# Side-chain replacements in a minibinder against Chloropicon replication factor A protein 3

Target, Chloropicon replication factor A protein 3: MESGMDCSEPTPRVNYDIMQRYIGRKVRLVCKVEEWSGDSLKASTCDGQTVFIKPKQGSQYDTQFVEIEGVVENNTTVQEESYTAFGDSFDMQNYNKLCELSNGPVQELFL

Starting binder: GEPLQRYLLRITIEKNGELKSRFVFEVRRSDRKVRDGAPIIVREFAADMDPDTEVFVDVENLDTGEEFRTEAVR

Every structure and outcome here is a computed prediction, not a laboratory measurement.

## The hydrophobic patch and target K97

The first variant combines K20Q, F25M and I41L. Binder K20 grazes target D91, F25 rests on target R13, L98 and F110, and I41 sits in the binder's helix against target V106 and F110. The variant is predicted to enhance affinity and becomes the running best. Q20 and M25 keep the old contacts, L41 adds target L109, and binder L9 and V27 reach F110, although binder S21 loses its hydrogen bond to target N94. Fuller hydrophobic packing probably helps, but no single replacement can take the credit.

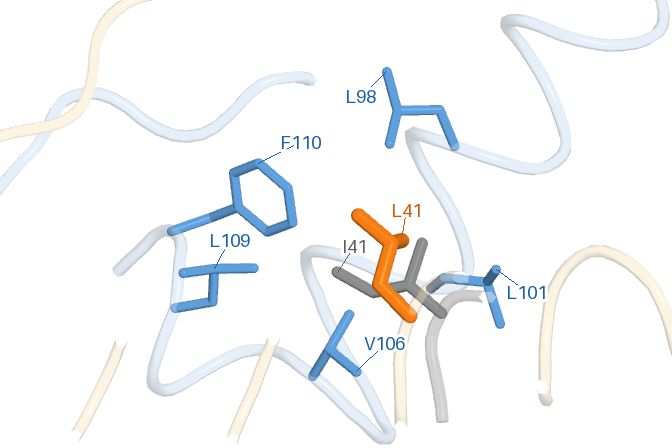
I41L near target V106, L109 and F110, with the old side chain gray, the new one orange and target residues blue. Each close-up shows one of several predicted models, with close polar atoms joined by dashes; some don't hold up in repeat predictions, and the text doesn't count them.

D48E lengthens a helix residue that forms a salt bridge with target K97. Calculations indicate that it strongly disfavors complex formation. E48 only brushes K97, and binder F45 loses its backbone hydrogen bond to that lysine. The charge is unchanged, so the extra methylene probably misplaces the carboxylate.

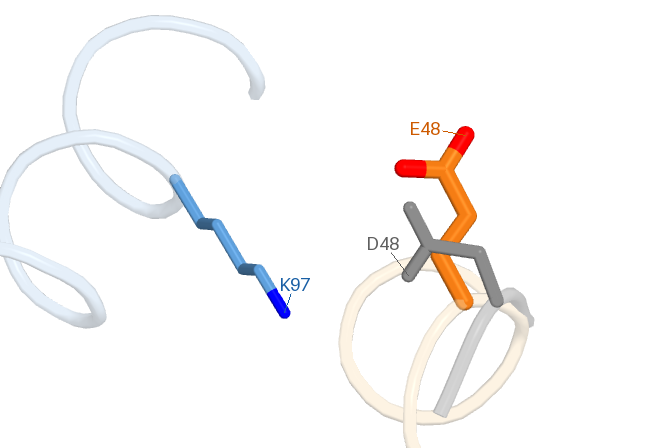
D48E beside target K97.

Next come E26Q and L41S. Binder E26 lightly contacts target R13, while L41 lies against target V106, L109 and F110. The pair renders the modelled binder far less sticky, and no reliable pose emerges. A small, polar serine would suit that greasy patch poorly, though removing the charge near R13 may also matter.

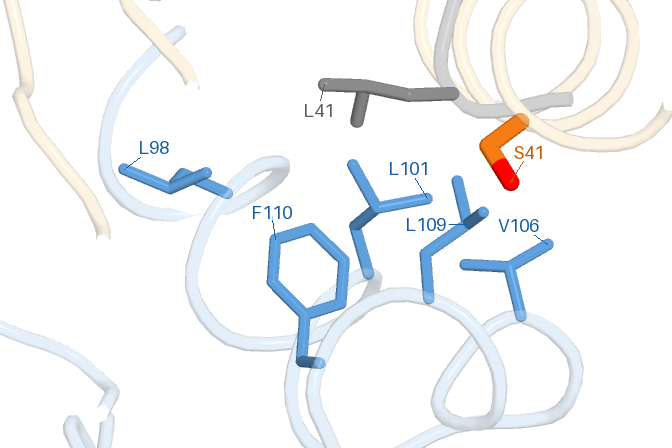
L41S among target L98, L101, V106, L109 and F110.

D48M replaces the aspartate bridging to target K97 with an uncharged side chain. The computed verdict is stabilizing for binding, so M48 joins the running best. It packs against target K97 and L101 and makes a backbone hydrogen bond to K97, while binder F45 loses its own. Methionine can lie along lysine's hydrocarbon stem, which may explain why a longer side chain helps when nonpolar but hurts as glutamate.

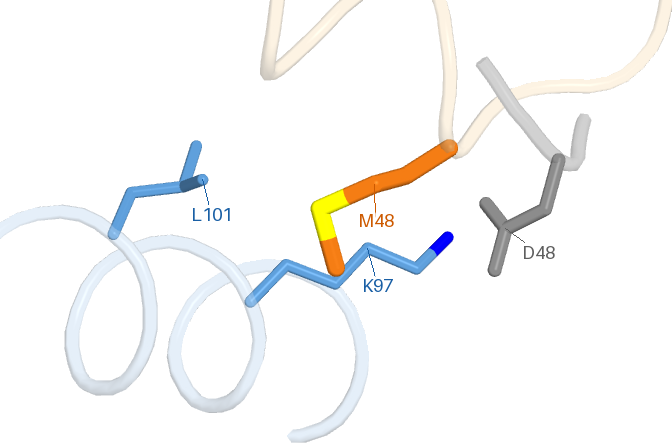
D48M with target K97 and L101.

## Around target N94 and the neighboring patch

I13L and M49Q arrive together. Binder I13 packs against target N94, and M49, in a loop, skims target N94 and K97. The pair is predicted to be favorable for binding, and both are carried forward. L13 eases away from N94 while Q49 hydrogen-bonds to it. Binder M25 also gains target Y95, and E26 gains a backbone hydrogen bond to target R13. An amide is a plausible partner for asparagine, but the replacements are not tested separately.

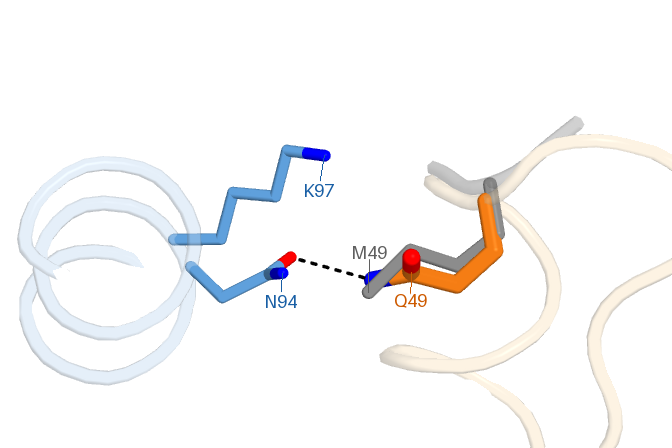
M49Q near target N94 and K97.

S21K comes with L41I. In the running best, binder S21 hydrogen-bonds to target D91, and L41 covers target V106, L109 and F110. Predicted affinity falls sharply, and the complex has no dependable pose. Lysine may be too long to replace serine's close bond, despite complementing D91's charge, or isoleucine may fit the patch less well.

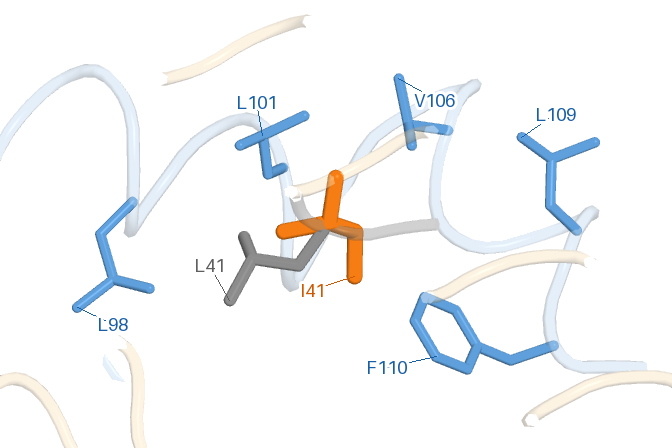
L41I among target L98, L101, V106, L109 and F110.

F45M removes a ring in the binder's helix that rests on target N94, K97, L98 and L101. In the calculations, this strongly disfavors the complex. M45 keeps N94, L98 and L101 but loses K97, and the salt bridge from binder K33 to target E108 disappears. Flexible methionine probably cannot reproduce the ring's broad, rigid surface.

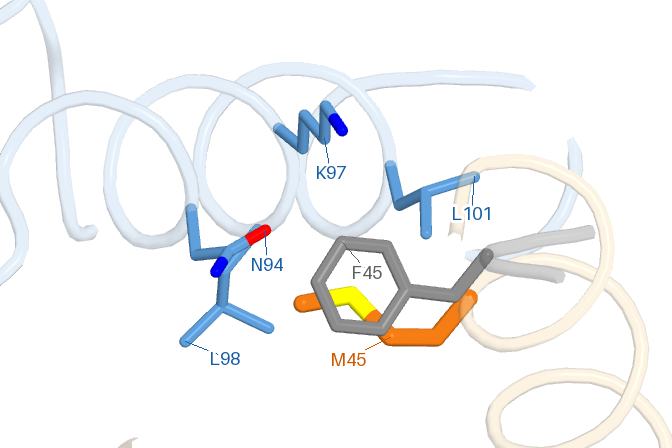
F45M with target N94, K97, L98 and L101.

L9I changes a residue in the binder's first strand that contacts target L109 and F110. The modelled binder becomes much less sticky. I9 merely grazes L109, and the binder's M25 contact with Y95 and K33 bridge to E108 are both lost. Branching closer to the backbone probably leaves isoleucine short of where leucine reaches.

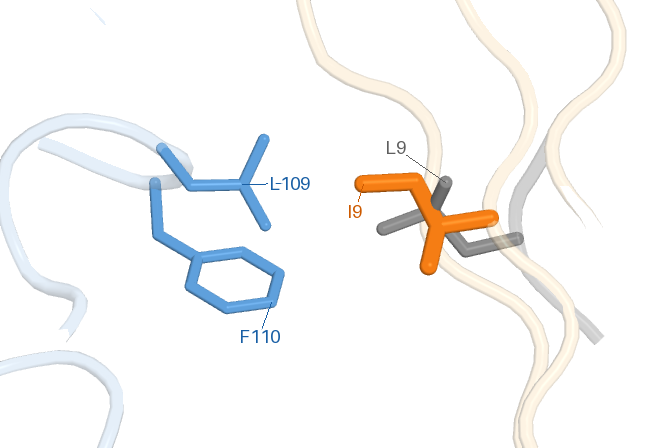
L9I beside target L109 and F110.

L41V and F45Y alter the binder's helix together, where L41 meets target V106, L109 and F110, and F45 meets target N94, K97, L98 and L101. The predicted effect is strongly destabilizing. V41 retains only F110. Y45 hydrogen-bonds to the N94 backbone, but packing thins at binder L9, M25 and M48. The new bond apparently cannot make up for lost nonpolar contact, though either replacement could be responsible.

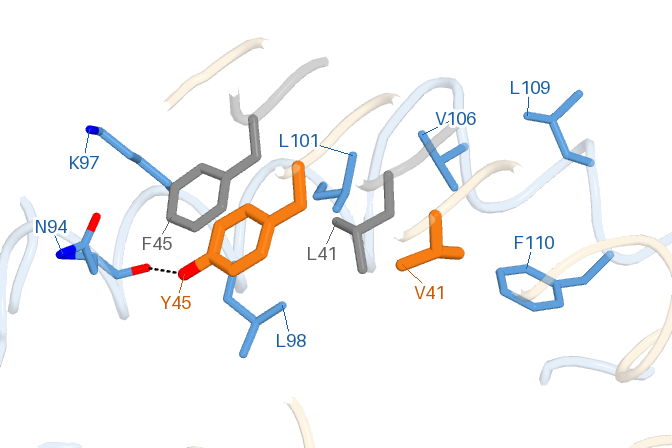
F45Y and L41V with target N94, K97, L98, L101, V106, L109 and F110.

F23I takes a ring from the binder's second strand, where it spans target F90, D91, N94, Y95 and L98. It is computed to be highly unfavorable for binding. I23 keeps all but F90, and binder L9 slips off target L109. The smaller side chain seems unable to fill this aromatic-lined site.

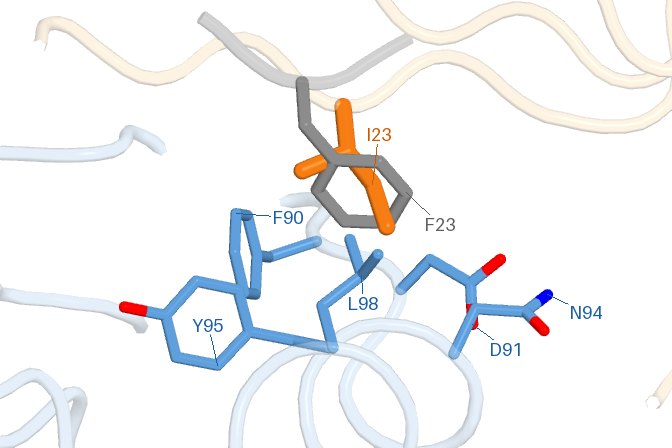
F23I among target F90, D91, N94, Y95 and L98.

## Along target L101 to F110

The next variant combines A38V, E44K and F56Y. Binder A38 just reaches target L109, E44 lies on target L101, P105 and V106, and F56 has no consistent target contact. Predicted affinity drops. Neither V38 nor Y56 engages the target steadily, and K44 keeps only L101. Binder L9 and R29 lose L109, and R29 also loses its hydrogen bond to the target's E108 backbone. Looser packing along this stretch is a likely cause, but it cannot be pinned on one replacement.

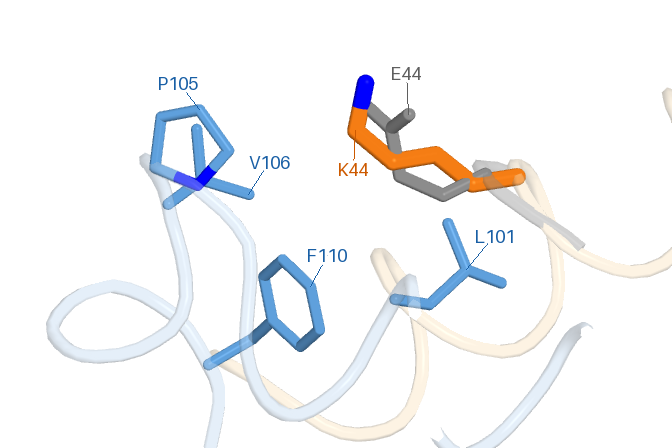
E44K near target L101, P105, V106 and F110.

L9Y puts an aromatic ring where binder leucine meets target L109 and F110. Calculations indicate that it heavily disfavors complex formation. Y9 hardly reaches L109, and binder V34 loses L109 too. With isoleucine also faring badly, this position appears to need leucine's shape more than bulk.

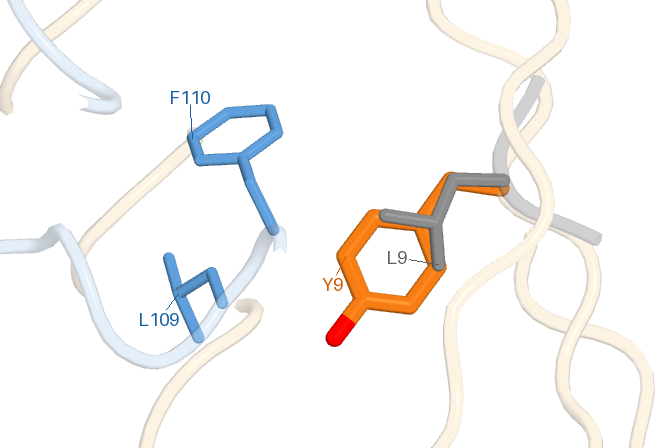
L9Y beside target L109 and F110.

K33I replaces the binder lysine that forms a salt bridge with target E108. It leaves the binder less sticky in the model. I33 still touches E108, but the bridge is gone, as is binder E26's backbone hydrogen bond to target R13. Nonpolar contact is probably a poor substitute for charge pairing here.

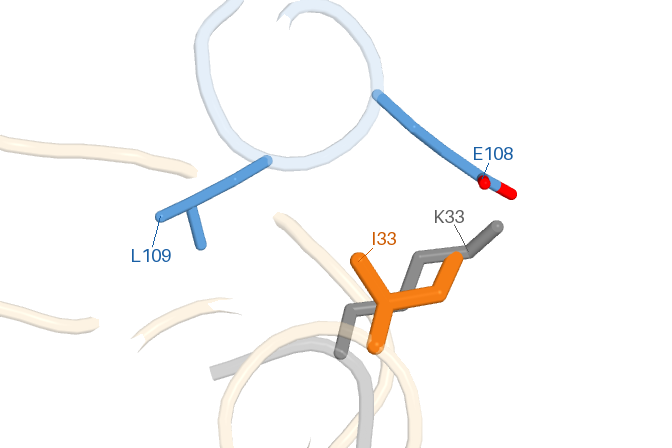
K33I with target E108 and L109.

L41G strips away the binder side chain that covers target V106, L109 and F110. The computed verdict is severely destabilizing. G41 has only glancing contacts, binder L9 loses L109 and F110, and binder I11 loses target L98. This replacement isolates position 41 and suggests that leucine supports the surrounding packing, although glycine may also weaken the helix.

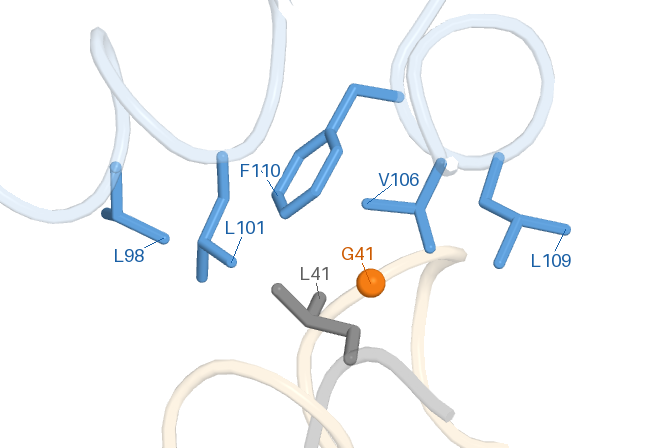
L41G among target L98, L101, V106, L109 and F110.

E44R reverses the charge of the binder residue lying on target L101, P105 and V106. It is predicted to be very unfavorable for binding, and the binder settles into no convincing pose. Both variants with a positive charge here lose ground, but E44 has no salt bridge to the target, so the contacts do not explain the size of this loss.

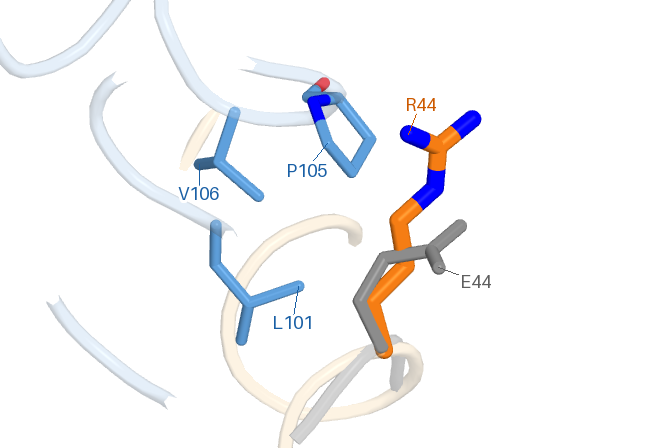
E44R, laid onto the earlier design's pose, near target L101, P105 and V106.

I40W enlarges a binder helix residue that only skims target P105 and V106. Predicted affinity drops steeply. W40 packs against target L101 and V106, so the contacts offer no explanation, and added contact evidently does not guarantee a better design.

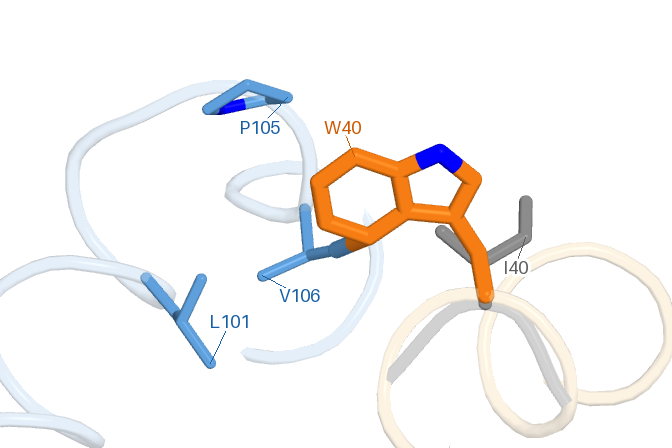
I40W near target L101, P105 and V106.

## The whole interface

The overall best carries I13L, K20Q, F25M, I41L, D48M and M49Q. It has a confident modelled interface and is predicted to bind far better than the start.

Final binder: GEPLQRYLLRITLEKNGELQSRFVMEVRRSDRKVRDGAPILVREFAAMQDPDTEVFVDVENLDTGEEFRTEAVR

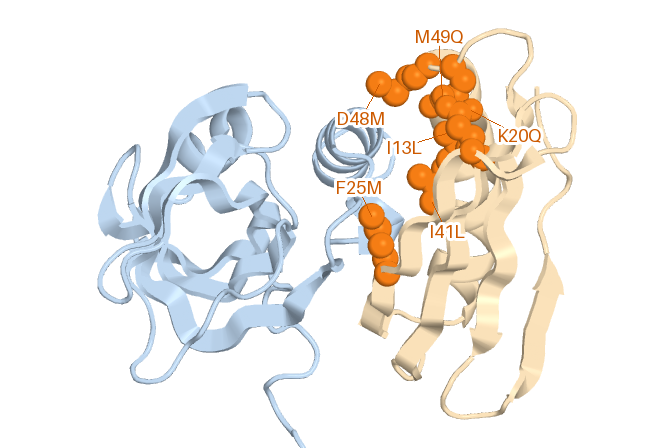
The final complex, with the target pale blue, the binder pale orange and side chains that differ from the start as orange spheres.

The predictions favor closely fitted nonpolar side chains over target L98, L101, V106, L109 and F110. On the binder, that means leucine at 9 and 41, phenylalanine at 23 and 45, and methionine at 48 along target K97 and L101. Around this core, they favor lysine at 33 to pair with target E108. The best design also retains S21 against target D91, R29 against the target backbone and E44 over P105 and V106, and adds M25 and Q49, though none of these is isolated as a source of improvement.

The predictions argue against shrinking or reshaping the core leucines and rings, and against glutamate at 48, positive charge at 44 or tryptophan at 40. Even conservative replacements such as L9I and D48E carry a large predicted cost, so shape appears to matter as much as chemical class.